# Editing a nanobody against an ASCH domain protein

The target is an ASCH domain-containing protein from Micrococcales, possibly one domain of a longer chain.

Target sequence: MRVITIRQPWAWAIIYSGKDVENRSRNIAGDYRGPVAIHAGLVGASPTDSAWLNAPLTDGPMRHADRLSVRGQIIGVVDLVGTHHWSDCLDGAFGCSPWALSDCWHIALANPRPIDPIPYKGALGLTTIADPVVLGRLRATL

Starting nanobody: DVQLQESGGGLVQAGGSLRLSCAASGSLSDALIVGWWRQAPGKEREFVARIEYDGTTTLADSVKGRFTISIDSAENTLALQMNRLKPEDTAVYYCFAIYVRTYWGQGTQVTVSS

Folding the sequences together gives this model.
């Protein structure tokens, strides 16, 4: 199983809020399609990316605070179903997702499945999970 | 909970103009993405225009040069100025805003008569 590290709140949004595109400057997935564990990184979104910190949430921030505060842990699994560059998306005019950003690769994600968080040391890009304890916990939870 | 309410829709002759407005209960300047989608009868919804958190503005090719999107921070409204309207622009127009969740308005009808 592959794993990707994503800053909060975007890791939470992928699992719980219907975020179906991951935006990256490079096609880190290459030809890979299949299951991907979503790892919430130790570092949150930058202040310039943190507009969501001031946004109203359904039933207030406390309803989601424990899930949004999870760091350094795998929080769910998705299926990576495709990639395309933003320039190829223009005929769809951001039609692939409201979550898509300009001037980047769009990594399409589907079938989000939340899990009980699993401590994990993140890495850059899309990497393979080698730890048999982590793989065992993912299999038992899914 | 963020509530979005569109206004400014109506009937207009081809070549005319309309200005759509979207009032939000939450600060639009704090959103990751704000924008407009539309859906014509019997068609899939399509992207119209959006503003990203860093001010990057994108319009669909079908509306480039005719439509303008803007935020009025003082009034906390998202606007879509629609010029040189065509019958093909006839649709229900939906405001949307993405914070951590996606919020949609109820839609406003735009009808362009030939």
């Amino acid at each position: 199983m592959r794993v990707i590290t994503i800053r909060q709140p975007w890791a939470w949004a992928i699992i719980y809020s219907g975020k179906d595109v991951e935006n990256r400057s490079r096609n880190i997935a290459g030809d890979y399609r299949g299951p991907v564990a979503i790892h919430a990184g130790l570092v949150g979104a930058s202040p310039t990316d943190s507009a969501w910190l001031n946004a109203p949430l359904t039933d207030g921030p406390m309803r989601h605070a424990d899930r949004l505060s999870v760091r350094g842990q795998i929080i769910g699994v998705v299926d990576l179903v495709g990639t395309h560059h933003w320039s190829d998306c223009l005929d769809g005019a951001f039609g692939c997702s409201p979550w898509a950003l300009s001037d980047c690769w769009h990594i399409a994600l589907a079938n989000p499945r939340p899990i009980d968080p699993i401590p994990y040391k993140g890495a850059l890009g899309l990497t393979t999970i080698a730890d048999p304890v982590v793989l065992g916990r993912l299999r038992a939870t899914l | 909970d963020v509530q979005l309410q569109e206004s400014g829709g109506g009937l207009v002759q081809a070549g005319g103009s309309l200005r759509l407005s979207c009032a939000a209960s939450g600060s639009l300047s704090d959103a990751l993405i704000v924008g407009w989608w539309r859906q014509a009868p019997g068609k899939e919804r399509e992207f119209v225009a959006r503003i990203e958190y860093d001010g990057t503005t994108t319009l669909a090719d079908s509306v480039k040069g005719r439509f303008t999107i803007s935020i009025d921070s003082a009034e906390n409204t998202l606007a879509l100025q629609m010029n040189r309207l065509k019958p093909e622009d006839t649709a229900v127009y939906y405001c949307f805003a993405i914070y951590v969740r996606t919020y949609w308005g109820q839609g406003t009808q735009v009808t362009v008569s030939s």

Numbering runs sequentially along each chain and follows no antibody scheme. Residues belong to the nanobody unless marked as the target's.

The starting design sits on a largely nonpolar surface. In CDR1, L32 rests against target W10 and W99, I33 against target W99, and D30 against target A51 and N54. In CDR2, R50 meets target L101 and T58 meets target F94, as does framework F47. CDR3 places I98 on target W99, Y99 on target A55, and V100 against target W12 and L57, with a backbone hydrogen bond to target S17.

All structures and outcomes here are computed, and only experiments could confirm them. Each step edits the reference, the best design so far.

## F96P/R101Y

How does F96P/R101Y affect complex formation?

It is predicted to be disfavoured. These CDR3 residues only graze the target in the reference, F96 at target P98 and R101 at target S17, yet the variant cannot be placed reliably. Proline may disturb the strand leading into CDR3, though the tyrosine could also be responsible.

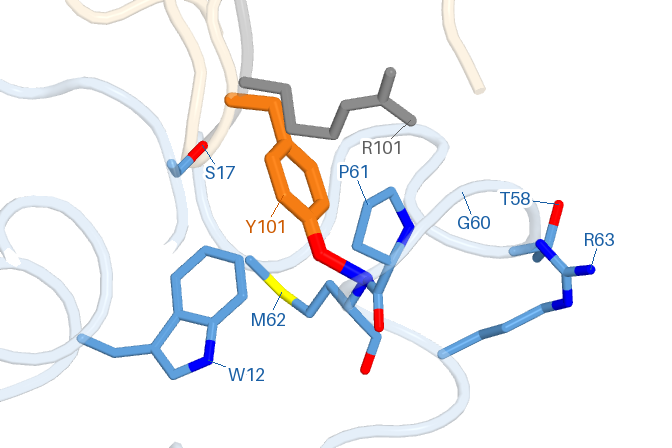
R101Y near target W12, S17 and R63, with the old side chain in gray, the new one in orange and target residues in blue. In every panel, a dashed line is a polar contact in that particular model; the text goes by what most predictions agree on, which may be fewer bonds.

## Y53K/Y103I

Gain, loss or no change from Y53K/Y103I?

A predicted loss. Y53 in CDR2 brushes target D49, and Y103 in CDR3 brushes target P56 and L57. Lysine might seem a good partner for aspartate, but with both rings gone, no dependable binding position emerges.

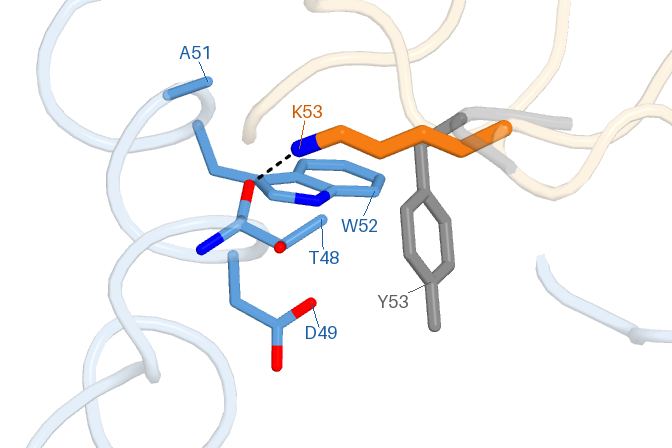
Y53K beside target T48, D49, A51 and W52.

## D30G/I33A

Is D30G/I33A predicted to be the better binder?

No, it is predicted to be worse, and its placement is uncertain. Trimming both CDR1 side chains removes atoms that lay against target A51, N54 and W99. The lost surface may matter, and glycine may also loosen the loop.

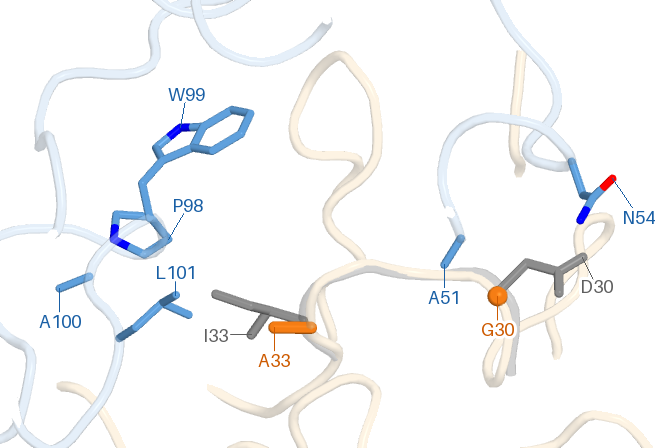
D30G/I33A overlaid on the reference pose, with target A51, N54 and W99.

## T102D

What does T102D do to complex formation?

It is predicted to hinder it. T102 in CDR3 makes only glancing contact with target S17, but aspartate leaves the complex poorly defined. A plausible reason is the cost of bringing a charge near this nonpolar surface.

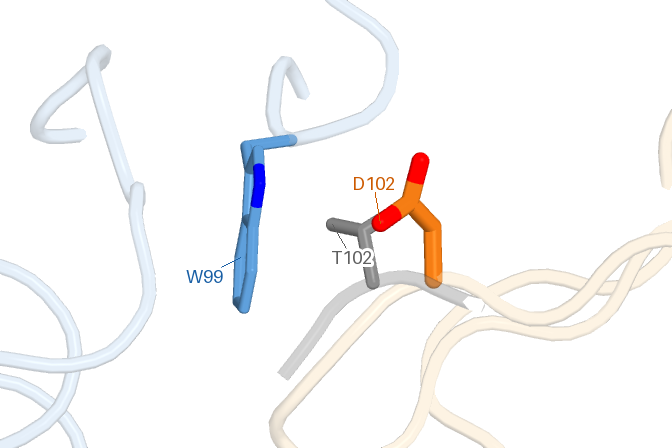
T102D next to target W99.

## L32G/E52R

Does L32G/E52R bring a gain, a loss or no change?

A loss is predicted, with no settled arrangement of the two proteins. Glycine removes the CDR1 side chain that touches target W10 and W99, while arginine reverses a CDR2 charge near target L101. Either could be costly.

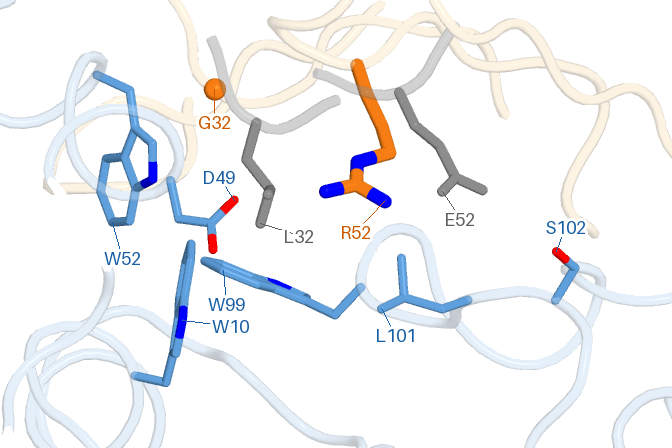
L32G/E52R with target W10, W99, L101 and S102.

## E52L/Y53K

Should E52L/Y53K bind better?

No, it is expected to bind worse. In CDR2, leucine offers a nonpolar partner for target L101, which E52 only skims, and lysine brings a positive charge toward target D49. Neither pairing can be confirmed, because the variant's position is unreliable. Both designs containing Y53K fare worse, but neither isolates it.

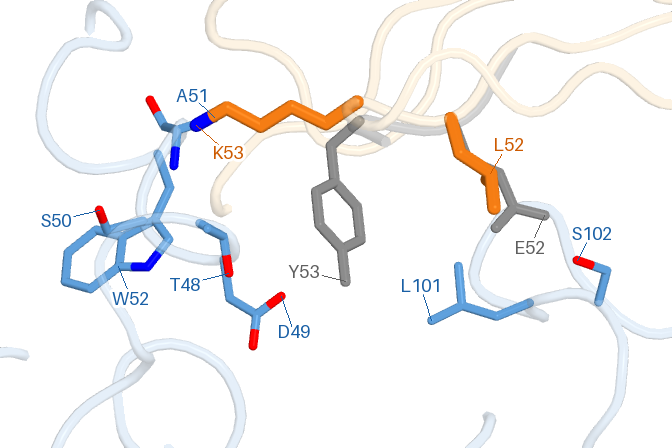
E52L/Y53K overlaid on the reference pose, near target D49, L101 and S102.

## I33D/Y99V

How does complex formation respond to I33D/Y99V?

It is predicted to be disfavoured, and no clear docking arrangement appears. Aspartate puts a charge where I33 lay against target W99, and valine shortens the CDR3 side chain that reached target A55. Both changes plausibly weaken nonpolar contact.

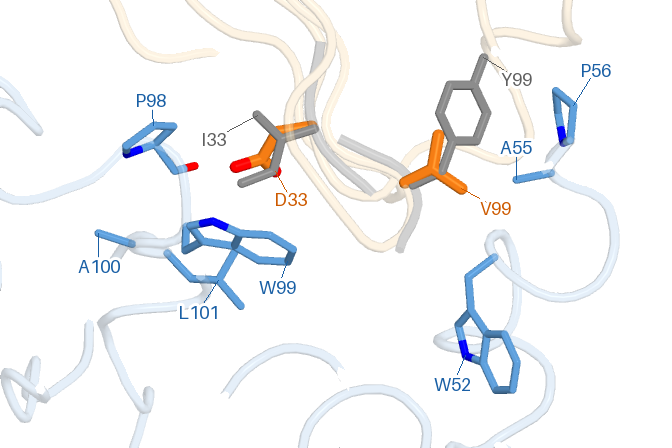
I33D/Y99V overlaid on the reference pose, with target A55, P56 and W99.

## R50L/R101N

Is R50L/R101N a gain, a loss or neither?

A computed loss. R50 lies against target L101, and R101 skims target S17. Replacing both removes two positive charges and leaves the placement in doubt. Leucine preserves nonpolar character at position 50, but lacks arginine's reach and hydrogen-bond donors.

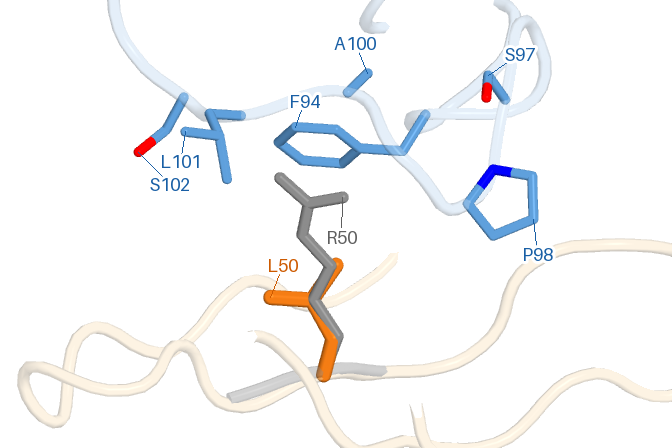
R50L overlaid on the reference pose, among target F94, P98, A100 and L101.

## L32Y/R101A

Is L32Y/R101A predicted to be the better binder?

Yes, and it becomes the reference. Y32 keeps leucine's contact with target W10 and trades target W99 for W52, while A101 still only grazes target S17. New hydrogen bonds join T102 to target W99 and the F47 backbone to target D91.

On the other side, D30 loses its close fit with target A51, I33 leaves target W99, and E46 approaches the like-charged target D91. An aromatic ring among tryptophans is an appealing explanation, but removing the arginine may contribute too.

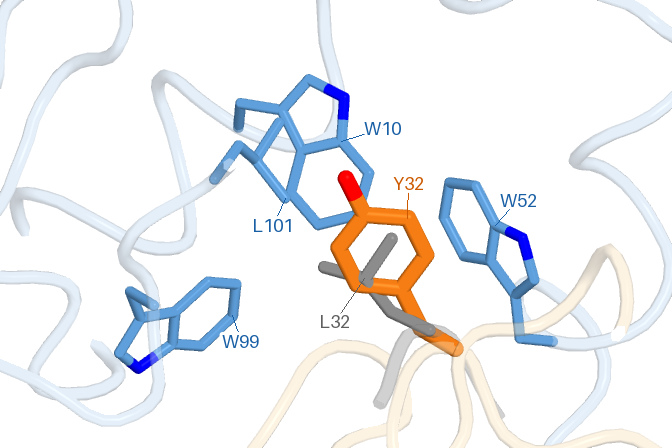
L32Y among target W10, W52, W99 and L101.

## R50F

What happens to complex formation with R50F?

It is predicted to be strongly disfavoured, with no trustworthy placement. In this reference, R50 lies along target F94 and hydrogen bonds to the backbone of target P98 and A100. Phenylalanine cannot make those bonds, which probably explains much of the drop.

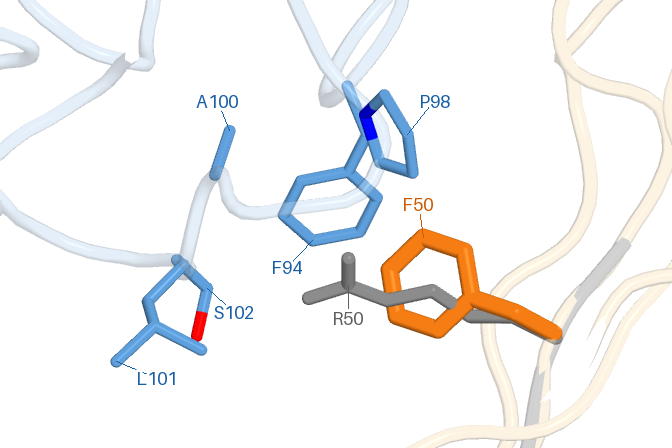
R50F overlaid on the reference pose, with target F94, P98 and A100.

## D30L/Y99M

Gain, loss or no change from D30L/Y99M?

A predicted loss. L30 fits against target A51, which D30 only brushed, but M99 gives up tyrosine's contact with target A55 and merely skims target W10 and W52.

Y32 leaves target W52 for W99 and hydrogen bonds to target N23. I33 gains target L101, while framework W37 loses target G95 and S97. These mixed changes reveal no single cause.

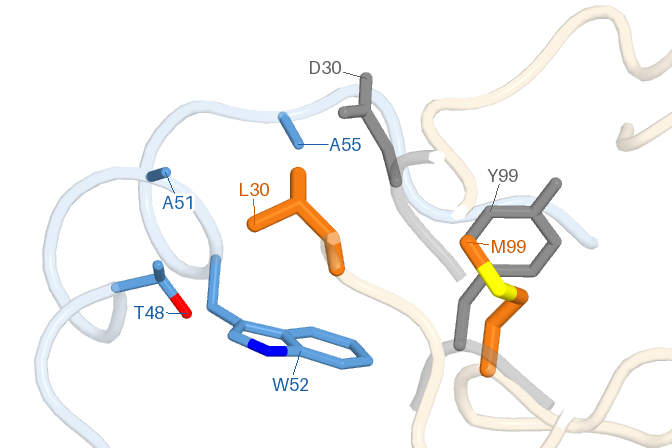
D30L/Y99M near target A51, W52 and A55.

## A31V/E52W

Does A31V/E52W make a better binder?

No, it is predicted to be far worse, and it finds no convincing position. A31 in CDR1 just reaches target W52, and E52 just reaches target F94 and L101. Both replacements add bulk, so crowding is possible, as is a cost from losing glutamate's polar group.

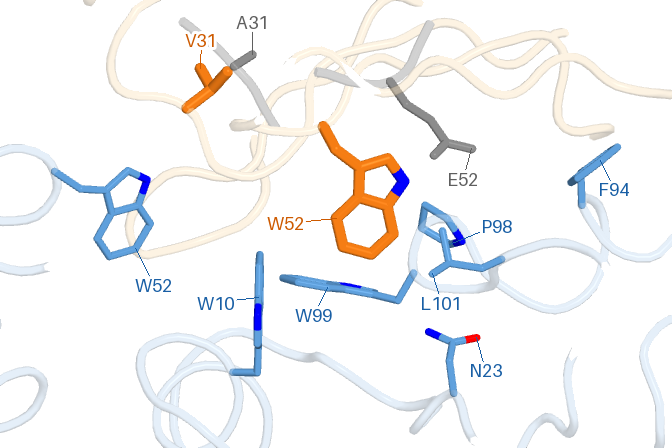
A31V/E52W with target W52, F94 and L101.

## Y32W/A101S

How does Y32W/A101S affect complex formation?

It is predicted to suffer greatly, leaving the orientation unresolved. Tryptophan may be too large for the space Y32 fills against target W10 and W52. Serine adds only a hydroxyl near target S17, though its share of the effect is unknown.

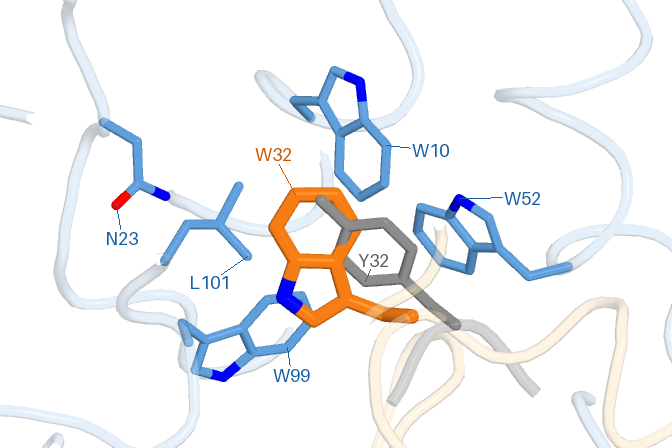
Y32W among target W10, N23, W52 and W99.

## D54N/I98V

Is D54N/I98V a gain, a loss or neither?

A predicted gain, making it the new reference. Position 54 in CDR2 loses its charge but has no lasting target contact before or after. The shorter V98 keeps target W99 and lets go of target P98.

I33 and E52 now rest against target L101, and E52 hydrogen bonds to the backbone of target S102. W37 loses target G95, S97 and P98. The nanobody may be settling differently, but neither edit can be credited alone.

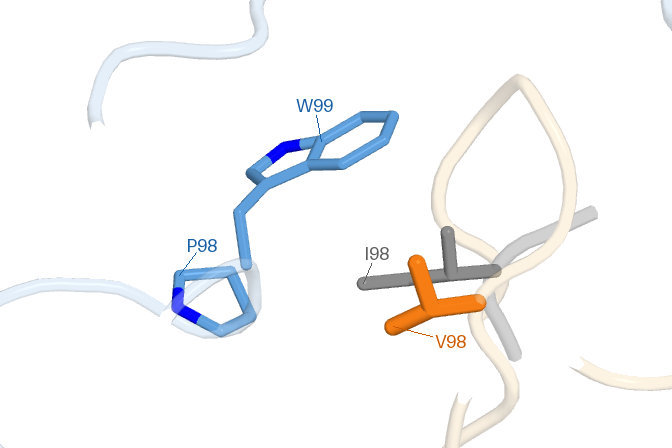
I98V beside target P98 and W99.

## V98T/V100F

Is V98T/V100F expected to bind better?

No, it is predicted to bind worse. T98 still meets target W99, now with a polar hydroxyl. F100 keeps valine's contacts with target W12, W52 and L57 and the backbone bond to target S17, but exchanges target P9 for L53.

Y32, E52 and Y53 gain contacts with target W99, S102 and L101 respectively, while T102 loses target W99. The contacts give no clear explanation, though a buried hydroxyl or an oversized ring could carry a cost.

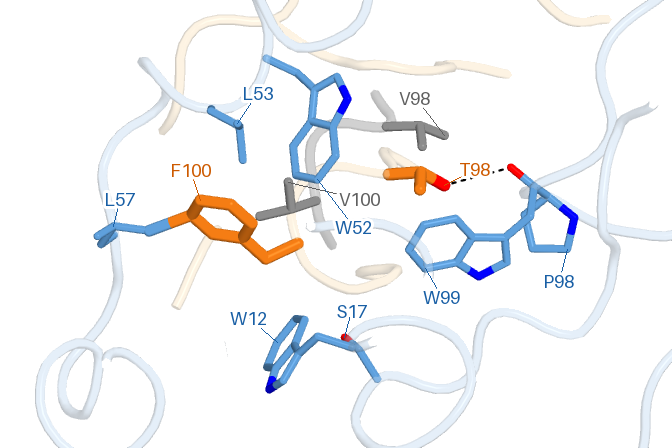
V98T/V100F with target W12, S17, W52, L53, L57 and W99.

## R50Y

What does R50Y do to complex formation?

It is predicted to be strongly disfavoured, and the variant cannot be positioned with confidence. R50 here touches target F94 and hydrogen bonds to the backbone of target A100. Tyrosine can donate a hydrogen bond, yet like phenylalanine it fares much worse, suggesting that arginine's flexible reach and charged tip matter.

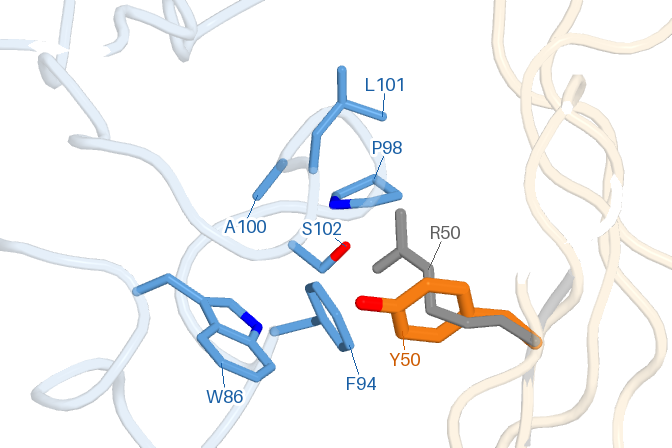
R50Y overlaid on the reference pose, near target F94, P98 and A100.

## T102V

Gain, loss or no change from T102V?

A predicted gain, and the edit is kept. Valine replaces threonine's hydroxyl with a methyl group, retaining target W99 and adding target P98. V100 loses target L57, and D1 loses target T58. Together with the earlier result for aspartate, this suggests that position 102 suits a nonpolar side chain.

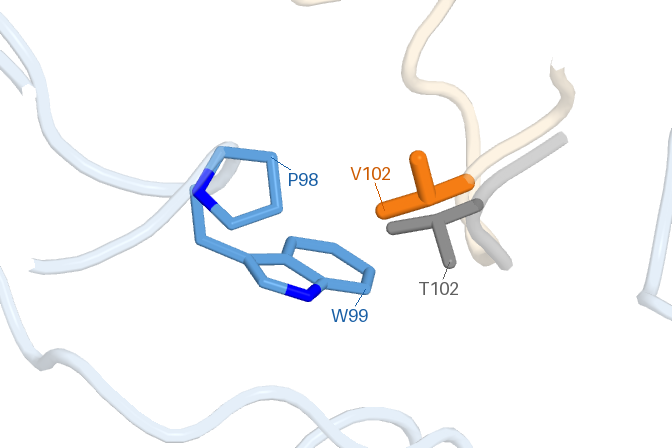
T102V against target P98 and W99.

## The resulting design

The best design carries L32Y/D54N/I98V/R101A/T102V. It is predicted to bind far better than the starting nanobody, with moderate confidence in the modelled interface.

Final sequence: DVQLQESGGGLVQAGGSLRLSCAASGSLSDAYIVGWWRQAPGKEREFVARIEYNGTTTLADSVKGRFTISIDSAENTLALQMNRLKPEDTAVYYCFAVYVAVYWGQGTQVTVSS

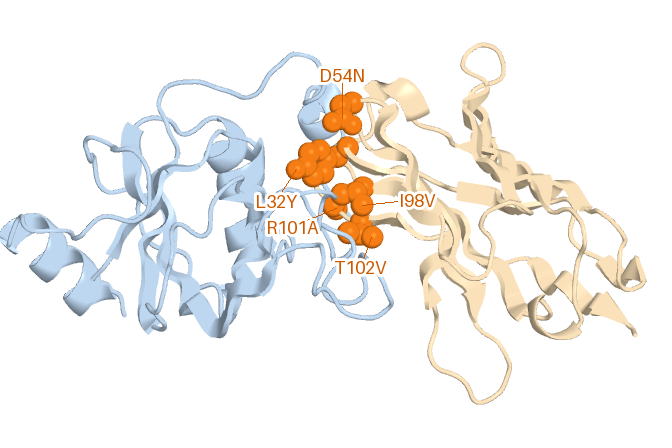
The final complex, with the target in pale blue, the nanobody in pale orange and the changed side chains as orange spheres.

## What this target wants from a binder

The predictions favour compact nonpolar side chains in CDR3. V98 and V102 cover target W99, with V102 also reaching target P98. V100 fits among target P9, W12, W52 and P56 and bonds through its backbone to target S17.

In CDR1, they favour Y32 against target W10 and L101, with I33 against target W99 and L101. F47 and T58 cover target F94, while Y53, Y99 and Y103 meet target T48, A51 and N54 respectively.

Two polar residues in CDR2 appear worth keeping. R50 touches target F94 and bonds to the backbone of target A100, and E52 hydrogen bonds to target S102.

The clearest things to avoid, going by single edits, are phenylalanine or tyrosine at position 50 and aspartate at 102. Paired edits also caution, less firmly, against trimming or charging I33, putting glycine or tryptophan at 32, replacing E52, Y53 or Y99, and enlarging V100.